# Fitting a Nanobody to a Bacterial Acyl-CoA Thioesterase

The target is an acyl-CoA thioesterase from Bacteroidota, one of the enzymes that cut acyl-CoA into a free acid and coenzyme A. The binder is a nanobody, a single antibody domain that reaches its target mostly through three loops, CDR1, CDR2 and CDR3. Both the structures and the verdicts below come from computation on modelled interfaces; nothing here was tested at the bench.

Target sequence: MVQLSDKIKIRVRFSEVDSLTIVWHGHYLKYFEDAREALLSKYGLAYLEMYDQGYVAPIISAHCEYKLPLTYGDTAVIEAIFLNTEAAKIIIDYTITHGTSGKVVATGRTVQVFLDRVNRQLQLANPDFYTDWKGKWGLDV

Starting nanobody: EVQLVESGGGLVQTGDSLRLSCAASGSLANADMVAWFRQAPGKQRELVARVMRSGSTYYADFAKVRFTISRDTAKQTVYLQMSSLRPEDTAVYYCAVFINKNLYWGQGTQVTVSS

Here is the predicted structure of the unmutated complex.
Amino acid sequence: MVQLSDKIKIRVRFSEVDSLTIVWHGHYLKYFEDAREALLSKYGLAYLEMYDQGYVAPIISAHCEYKLPLTYGDTAVIEAIFLNTEAAKIIIDYTITHGTSGKVVATGRTVQVFLDRVNRQLQLANPDFYTDWKGKWGLDV
Amino acid sequence: EVQLVESGGGLVQTGDSLRLSCAASGSLANADMVAWFRQAPGKQRELVARVMRSGSTYYADFAKVRFTISRDTAKQTVYLQMSSLRPEDTAVYYCAVFINKNLYWGQGTQVTVSS
């Protein structure tokens, strides 16, 4: 059984820190987005691929737990892990670890749903392309 | 039903090259995905490389420079060309194909890279 995950590495930029010299909390969601895009692209579920299938997948919730600060010049690893579910949702867990110390800096989760591209109608059942995509990677129904 | 048989593994030294082959019992022309995975002892099976029907490719970070996935549609065969092999590449390598809404796996071929 394959775990669907990916990791990216970042280096904190000066423009990302606030007046307390630590990364402003909102940027952590951007770090999650980068890791999510890497994960979905790796397994062939990028936004353009879903769009071509007639769907968009907006975020309906995003959570971040801030454990340790990041400062200018720090490096960090963001891991995104896909959580399989029977619901018509894309659920991804994130862990951010400090690049030098290896300590957990933050954790999080995002949840996306599927909307029809044209009329933006919520899909209560898995779109066929998502069921097929799960099949490509050996995920159960 | 498609059967997949991997071959070309073996014991090699650090820096060597190997070409893995995956022969399919049927046509791969309509495969939505062809891929190579590997599984080292005590680890989860991980994606090495894949090609989608569109021609889009992906390589894991450890493979990007050193490995090339390809296929020969006339021979119904998928290849993984591996170069500059390292001991951490030691694993069982599996071919996978998704075709007609079904995922098929080969039995695997062992690659062992000694120092």

Residues are numbered straight along each chain, so the nanobody numbers do not follow an antibody scheme.

## How the starting design sits

In the model, the nanobody covers two stretches of the target: one around S41, K42, Y43 and G44, the other running from D132 to G138. The target's W137 is the centerpiece. The binder's M33 (CDR1), R50 (CDR2) and the framework residues F37 and L47 all rest against it. R50 also hydrogen-bonds to the target's backbone at S41 and K42, and L47 reaches K42 and Y43.

CDR3 handles the other stretch. Its F98 lies against the target's G135 and K136, its L103 covers K136, and its K101 forms a salt bridge with D132. Over in CDR2, Y58 sits on K42.

Each round below makes one swap in the incumbent, the best design so far. A swap is kept only if the predictions favor it.

## CDR2 over the target's K42

**Round 1**

Q: Y58 in the binder's CDR2 lays its ring against the target's K42. Suppose Y58W were introduced into the binder. What would happen to its binding?

A: It would likely improve, and by a wide margin in the predictions. Y58W becomes the incumbent. The new W58 rests on the same lysine, so the list of contacts doesn't account for the size of the gain. A plausible reason is that tryptophan's larger aromatic surface covers the lysine better.

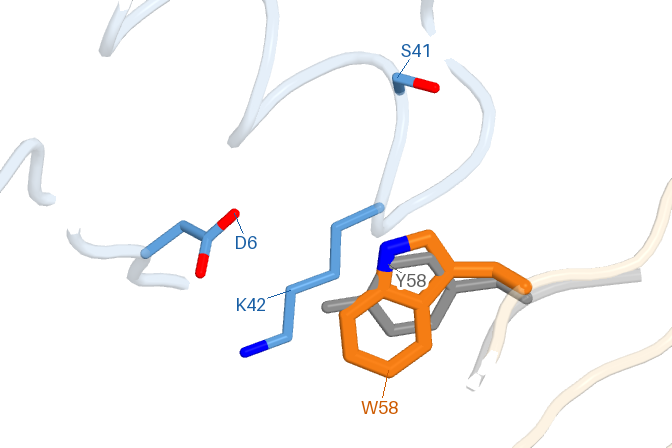
Close-up of Y58W, with the old tyrosine in gray, the new tryptophan in orange and the target's D6, S41 and K42 in blue. In every panel, a dashed line is a polar contact in that particular model; only those that persist from model to model count as bonds in the text.

## The far end of CDR3

**Round 2**

Q: N102 is a CDR3 residue with no lasting contact to the target. I need a binder at least as good as the incumbent. Does the N102D variant clear that bar?

A: Yes, it is predicted to match it, with about the same result. Without a gain, the incumbent stays as it was. D102 finds no lasting contact either. The swap adds a negative charge, but probably too far from the target to matter much.

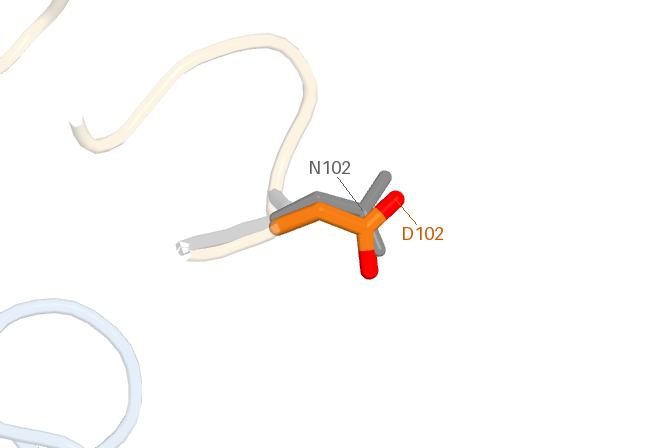
Close-up of N102D, where no target residue lies close enough to be drawn.

**Round 3**

Q: One position earlier, the binder's K101 pairs its positive charge with the negative charge of the target's D132. Kindly let me know what you would expect K101V to do to the strength of binding, if anything.

A: Probably weaken it, and severely: the variant is predicted to be far worse, so K101 stays. With valine here, the modelling no longer settles on a placement it can trust. Valine has no charge to offer D132, and losing that salt bridge is the likely cause.

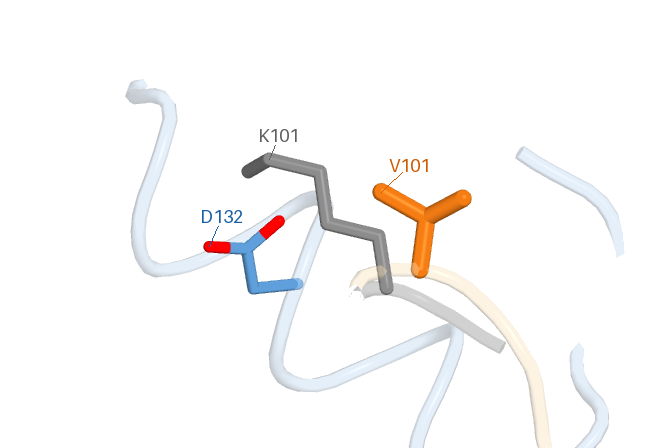
Close-up of K101V, with the variant laid onto the earlier design's pose beside the target's D132.

## CDR1 and CDR2 around the target's W137

**Round 4**

Q: M33 in CDR1 lies against the target's K136 and W137. Does M33E render the binder less effective at binding the target?

A: Yes, much less effective by prediction, and the incumbent keeps its methionine. No reliable pose comes out for the glutamate version. A negative charge near K136 might sound attractive, but this spot also faces the broad, greasy ring of W137. Glutamate probably gives up more there than it gains from the lysine.

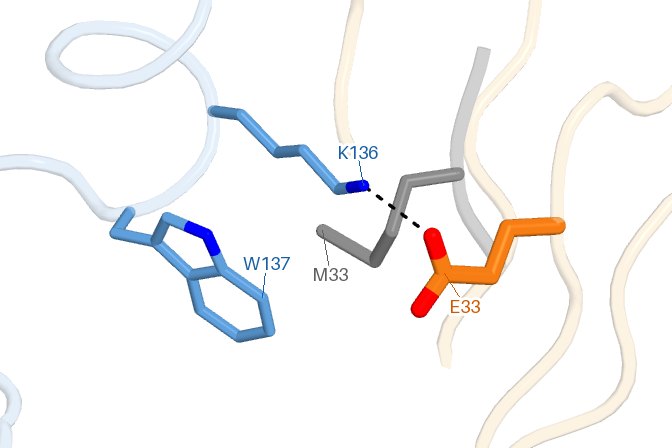
Close-up of M33E beside the target's K136 and W137.

**Round 5**

Q: R50 in CDR2 does two jobs: its side chain hydrogen-bonds to the target's backbone at S41 and K42, and it also lies along W137. Does R50Y compromise recognition of the target?

A: Yes, recognition is predicted to be badly compromised, and R50 is retained. The model loses confidence in how the two proteins fit together. Tyrosine could still offer a ring to W137, but it is shorter than arginine and has no positive charge. It probably cannot replace the arginine's hydrogen bonds to the backbone.

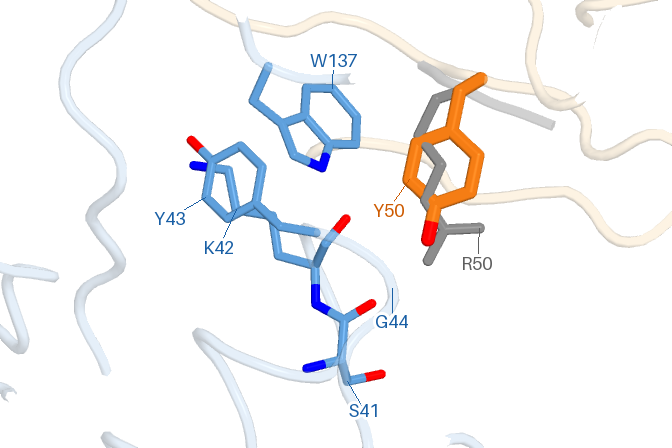
Close-up of R50Y, with the variant laid onto the earlier design's pose beside the target's S41, K42, Y43, G44 and W137.

**Round 6**

Q: D32, next to M33 in CDR1, makes only slight contact with the target's K136. Is D32E expected to increase the affinity of the binder for the target?

A: No; a large decrease is expected, and the aspartate stays. The glutamate variant yields no dependable pose. The swap keeps the negative charge and merely lengthens the side chain, so charge cannot be the explanation. The extra length may be hard to fit, but such a faint contact doesn't really explain so large a predicted loss.

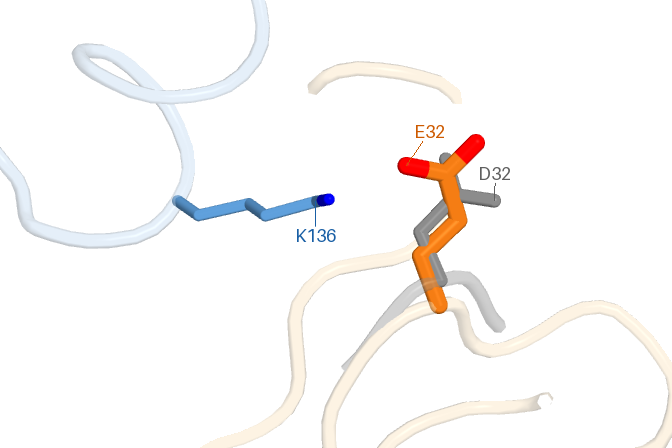
Close-up of D32E beside the target's K136.

**Round 7**

Q: M52 in CDR2 lightly brushes four target residues: Y43, G44, K136 and W137. Suppose M52V were introduced into the binder. What would happen to its binding?

A: It would probably weaken; the prediction is plainly worse, though not among the most drastic losses. The incumbent keeps M52. The binder now sits differently on the target, and V52 has only a glancing contact with G138. Valine is shorter than methionine, so it probably fills less of the space between the binder and the Y43 and W137 side of the site.

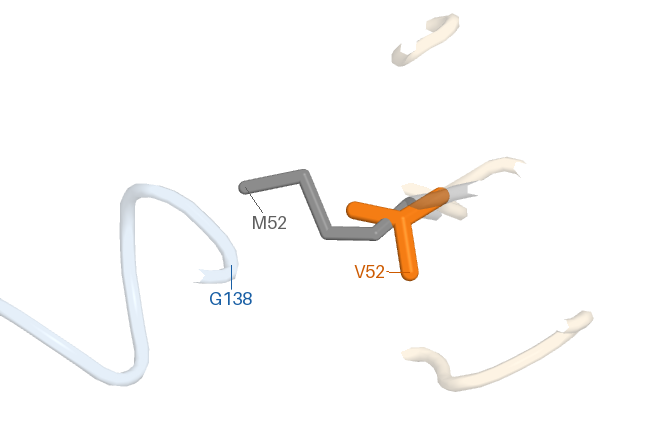
Close-up of M52V, with the old binder laid onto the new pose beside the target's G138.

## CDR3 against the target's G135 and K136

**Round 8**

Q: L103 in CDR3 covers the target's K136 with a greasy side chain. I need a binder at least as good as the incumbent. Does the L103T variant clear that bar?

A: No, it is predicted to fall far short, and L103 remains. The modelling finds no pose worth trusting. Threonine is smaller and more polar than leucine, so it probably covers the lysine poorly.

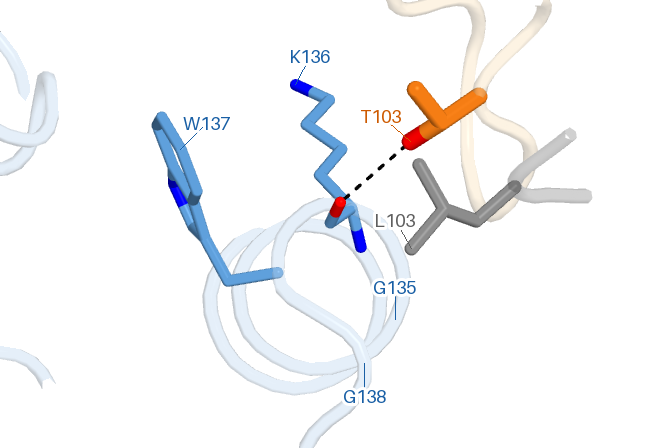
Close-up of L103T beside the target's G135, K136, W137 and G138.

**Round 9**

Q: The same L103, still resting on K136, could instead become its own isomer. Kindly let me know what you would expect L103I to do to the strength of binding, if anything.

A: Probably weaken it, again by a large margin in the predictions. The incumbent is unchanged. No convincing placement emerges, even though isoleucine is just as greasy as leucine and has the same number of atoms. What differs is where the side chain branches, so shape seems to matter here as well as greasiness.

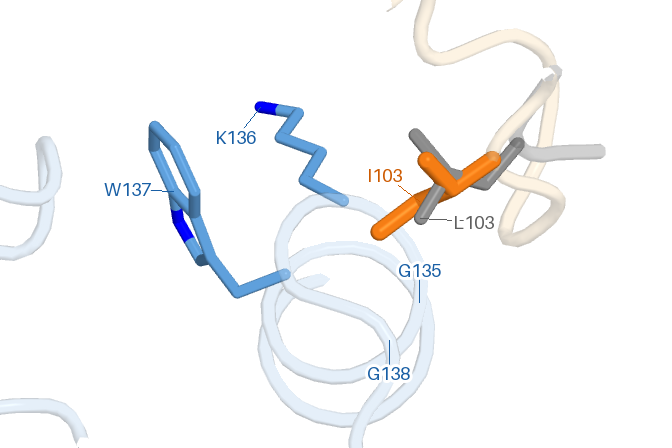
Close-up of L103I, with the variant laid onto the earlier design's pose beside the target's G135, K136, W137 and G138.

**Round 10**

Q: F98, near the start of CDR3, lays its ring on the target's G135 and K136. Does F98Y render the binder less effective at binding the target?

A: No, more effective, according to the predictions, and F98Y is carried forward into the incumbent. Y98 keeps its place on G135 and K136, and now also touches D132 and hydrogen-bonds to it. That extra bond is the likely source of the gain, since tyrosine is essentially phenylalanine with a hydroxyl group added. One blemish appears: the binder's D32 now sits near D132, two negative charges that should repel each other.

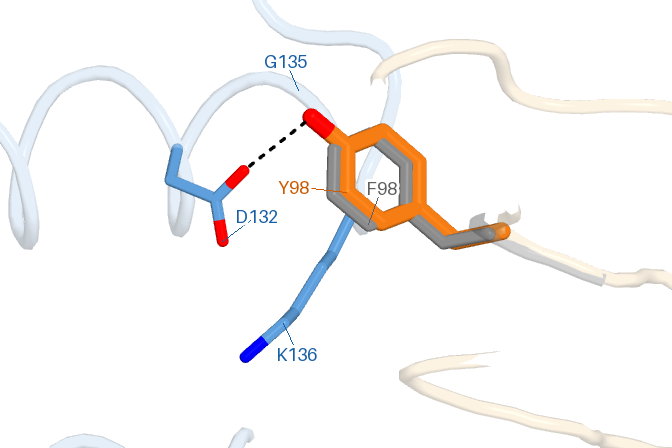
Close-up of F98Y beside the target's D132, G135 and K136.

**Round 11**

Q: Y98 now bonds to the target's D132 and lies against D132, G135 and K136. Does Y98V compromise recognition of the target?

A: Yes, recognition is predicted to suffer heavily, so the tyrosine stays. The model cannot place this variant with any confidence. Valine has neither the ring nor the hydroxyl, and it is probably too small to cover the surface that both phenylalanine and tyrosine can reach.

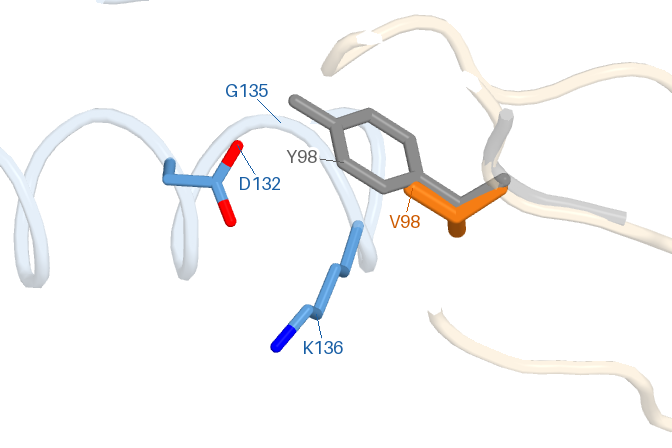
Close-up of Y98V, with the variant laid onto the earlier design's pose beside the target's D132, G135 and K136.

**Round 12**

Q: L103 still sits on the target's K136. Is L103R expected to increase the affinity of the binder for the target?

A: No; a sharp decrease is expected, and leucine holds its place. This time there is a new contact to describe: R103 hydrogen-bonds to the target's backbone at W137. Meanwhile the binder's F37 loses its contact with the target's V2. The new bond evidently doesn't make up for the swap in the model, perhaps because it sets a positive charge close to the positive K136.

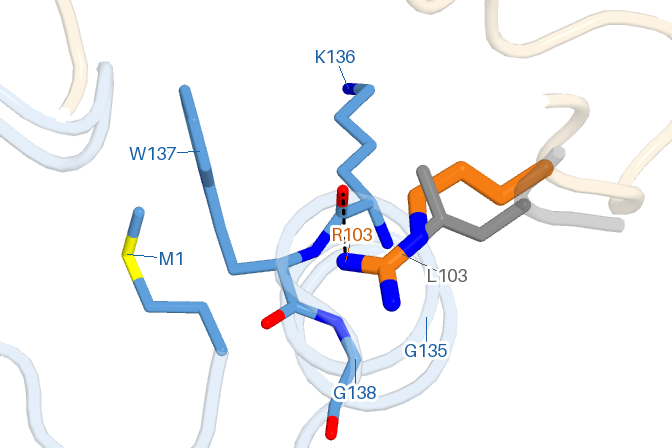
Close-up of L103R beside the target's M1, G135, K136, W137 and G138.

**Round 13**

Q: Suppose L103F were introduced into the binder, putting an aromatic ring where leucine meets K136. What would happen to its binding?

A: It would likely weaken a great deal, so the incumbent is kept. The predicted pose is no longer reliable. Phenylalanine is greasy enough but considerably bulkier than leucine, and the space beside K136 probably doesn't accommodate it.

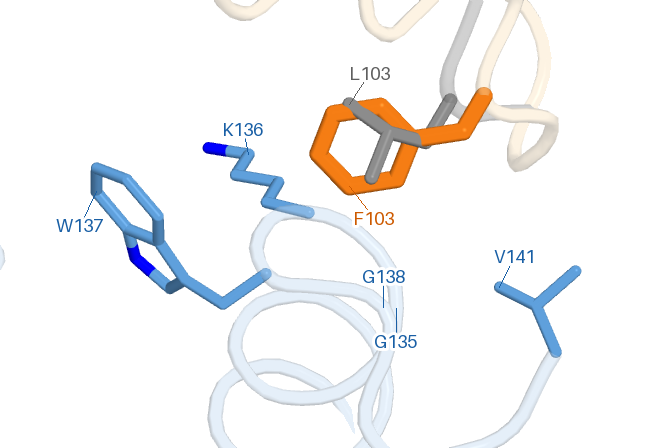
Close-up of L103F beside the target's G135, K136, W137, G138 and V141.

**Round 14**

Q: Back at Y98, which bonds to the target's D132 and covers G135 and K136: I need a binder at least as good as the incumbent. Does the Y98D variant clear that bar?

A: No, it is predicted to fall well below it, and Y98 stays. The modelling gives no firm answer about how this version would sit. Aspartate loses the ring and brings a negative charge toward D132, which is negative too, so repulsion probably adds to the lost coverage.

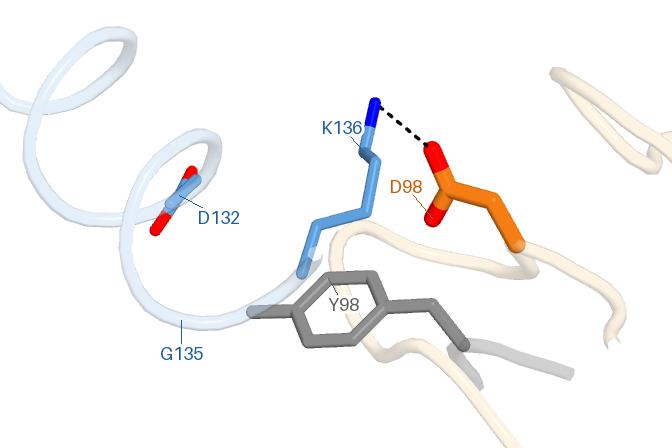
Close-up of Y98D beside the target's D132, G135 and K136.

**Round 15**

Q: Kindly let me know what you would expect L103V to do to the strength of binding, if anything, given that L103 covers the target's K136.

A: Probably weaken it, and the predicted drop is large. The incumbent goes on with leucine. Once more the pose is not one to rely on. Valine is greasy but shorter than leucine, and it branches close to the backbone, as isoleucine and threonine do. It probably cannot cover K136 in the same way.

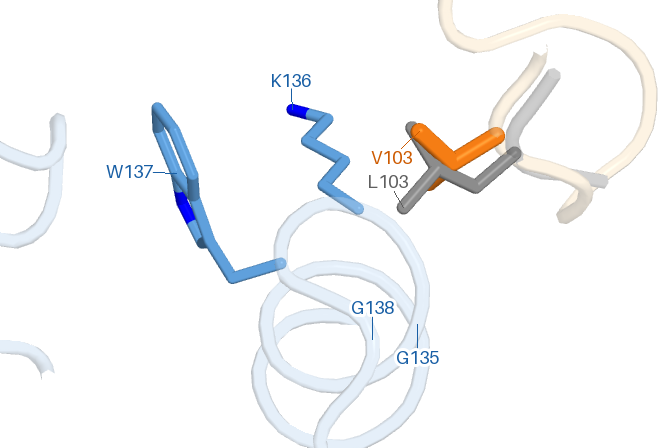
Close-up of L103V beside the target's G135, K136, W137 and G138.

## CDR2 beside the target's Y43 and G44

**Round 16**

Q: M52 in CDR2 makes light contact with the target's Y43, G44 and W137. Does M52F render the binder less effective at binding the target?

A: No, more effective, the predictions say, and M52F joins the incumbent. F52 lies firmly against the same three residues that methionine only grazed. A flat aromatic ring suits a neighborhood that already holds a tyrosine and a tryptophan, which is the likely reason for the gain.

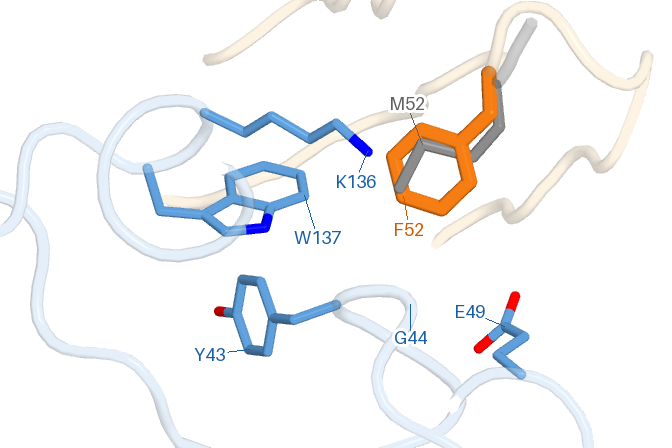
Close-up of M52F beside the target's Y43, G44, E49, K136 and W137.

## CDR3 at L103 once more

**Round 17**

Q: L103 continues to cover the target's K136. Does L103Q compromise recognition of the target?

A: Yes, recognition is predicted to be compromised, though less drastically than with the other replacements at this position. Leucine stays. Q103 hydrogen-bonds to the target's backbone at K136, but it trades a greasy side chain for a polar one. The bond probably doesn't repay the lost greasy contact.

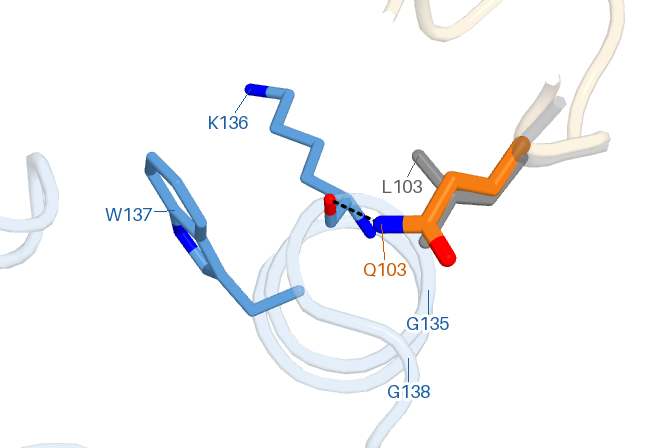
Close-up of L103Q beside the target's G135, K136, W137 and G138.

## The design that comes out ahead

The overall best is the incumbent after M52F. It carries three swaps from the start, Y58W, F98Y and M52F, and is predicted to bind far better than the starting design, with a confident modelled interface. The binder's framework residue W105 also rests on the target's V2 in this model.

Final nanobody: EVQLVESGGGLVQTGDSLRLSCAASGSLANADMVAWFRQAPGKQRELVARVFRSGSTWYADFAKVRFTISRDTAKQTVYLQMSSLRPEDTAVYYCAVYINKNLYWGQGTQVTVSS

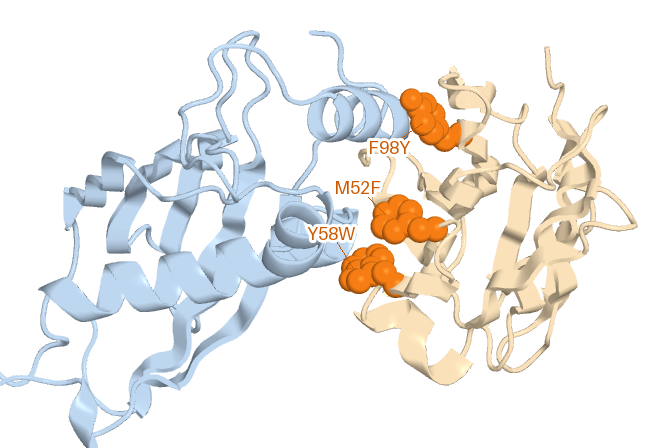
The whole final complex, with the target in pale blue, the binder in pale orange and the side chains that differ from the start shown as orange spheres.

## What this target wants from a binder

The predictions favor aromatic side chains at three places. Position 58 should cover the target's K42, where tryptophan is preferred to tyrosine. Position 52 should fill the space by Y43, G44 and W137, where phenylalanine beats methionine and the shorter valine loses ground. Position 98 should lie across G135 and K136, and tyrosine does best there because it can also bond to D132. Small or negative residues at 98 are best avoided.

Position 103 is the fussiest. Leucine beats every alternative tried over K136: shorter, differently branched, bulkier, charged or polar. New hydrogen bonds from arginine and glutamine do not rescue the predictions, so a fresh bond is no guarantee of a better binder.

Charge matters in particular places. A positive residue at 101 suits the target's D132, and arginine at 50 suits the backbone at S41 and K42. Each rests on a single failed replacement, so other side chains remain open questions. The same caution applies to M33, where a greasy residue seems right against W137 and glutamate does not. D32 should be left alone, although the contacts don't say why. Position 102 appears tolerant, at least of aspartate, and offers little to gain from that change.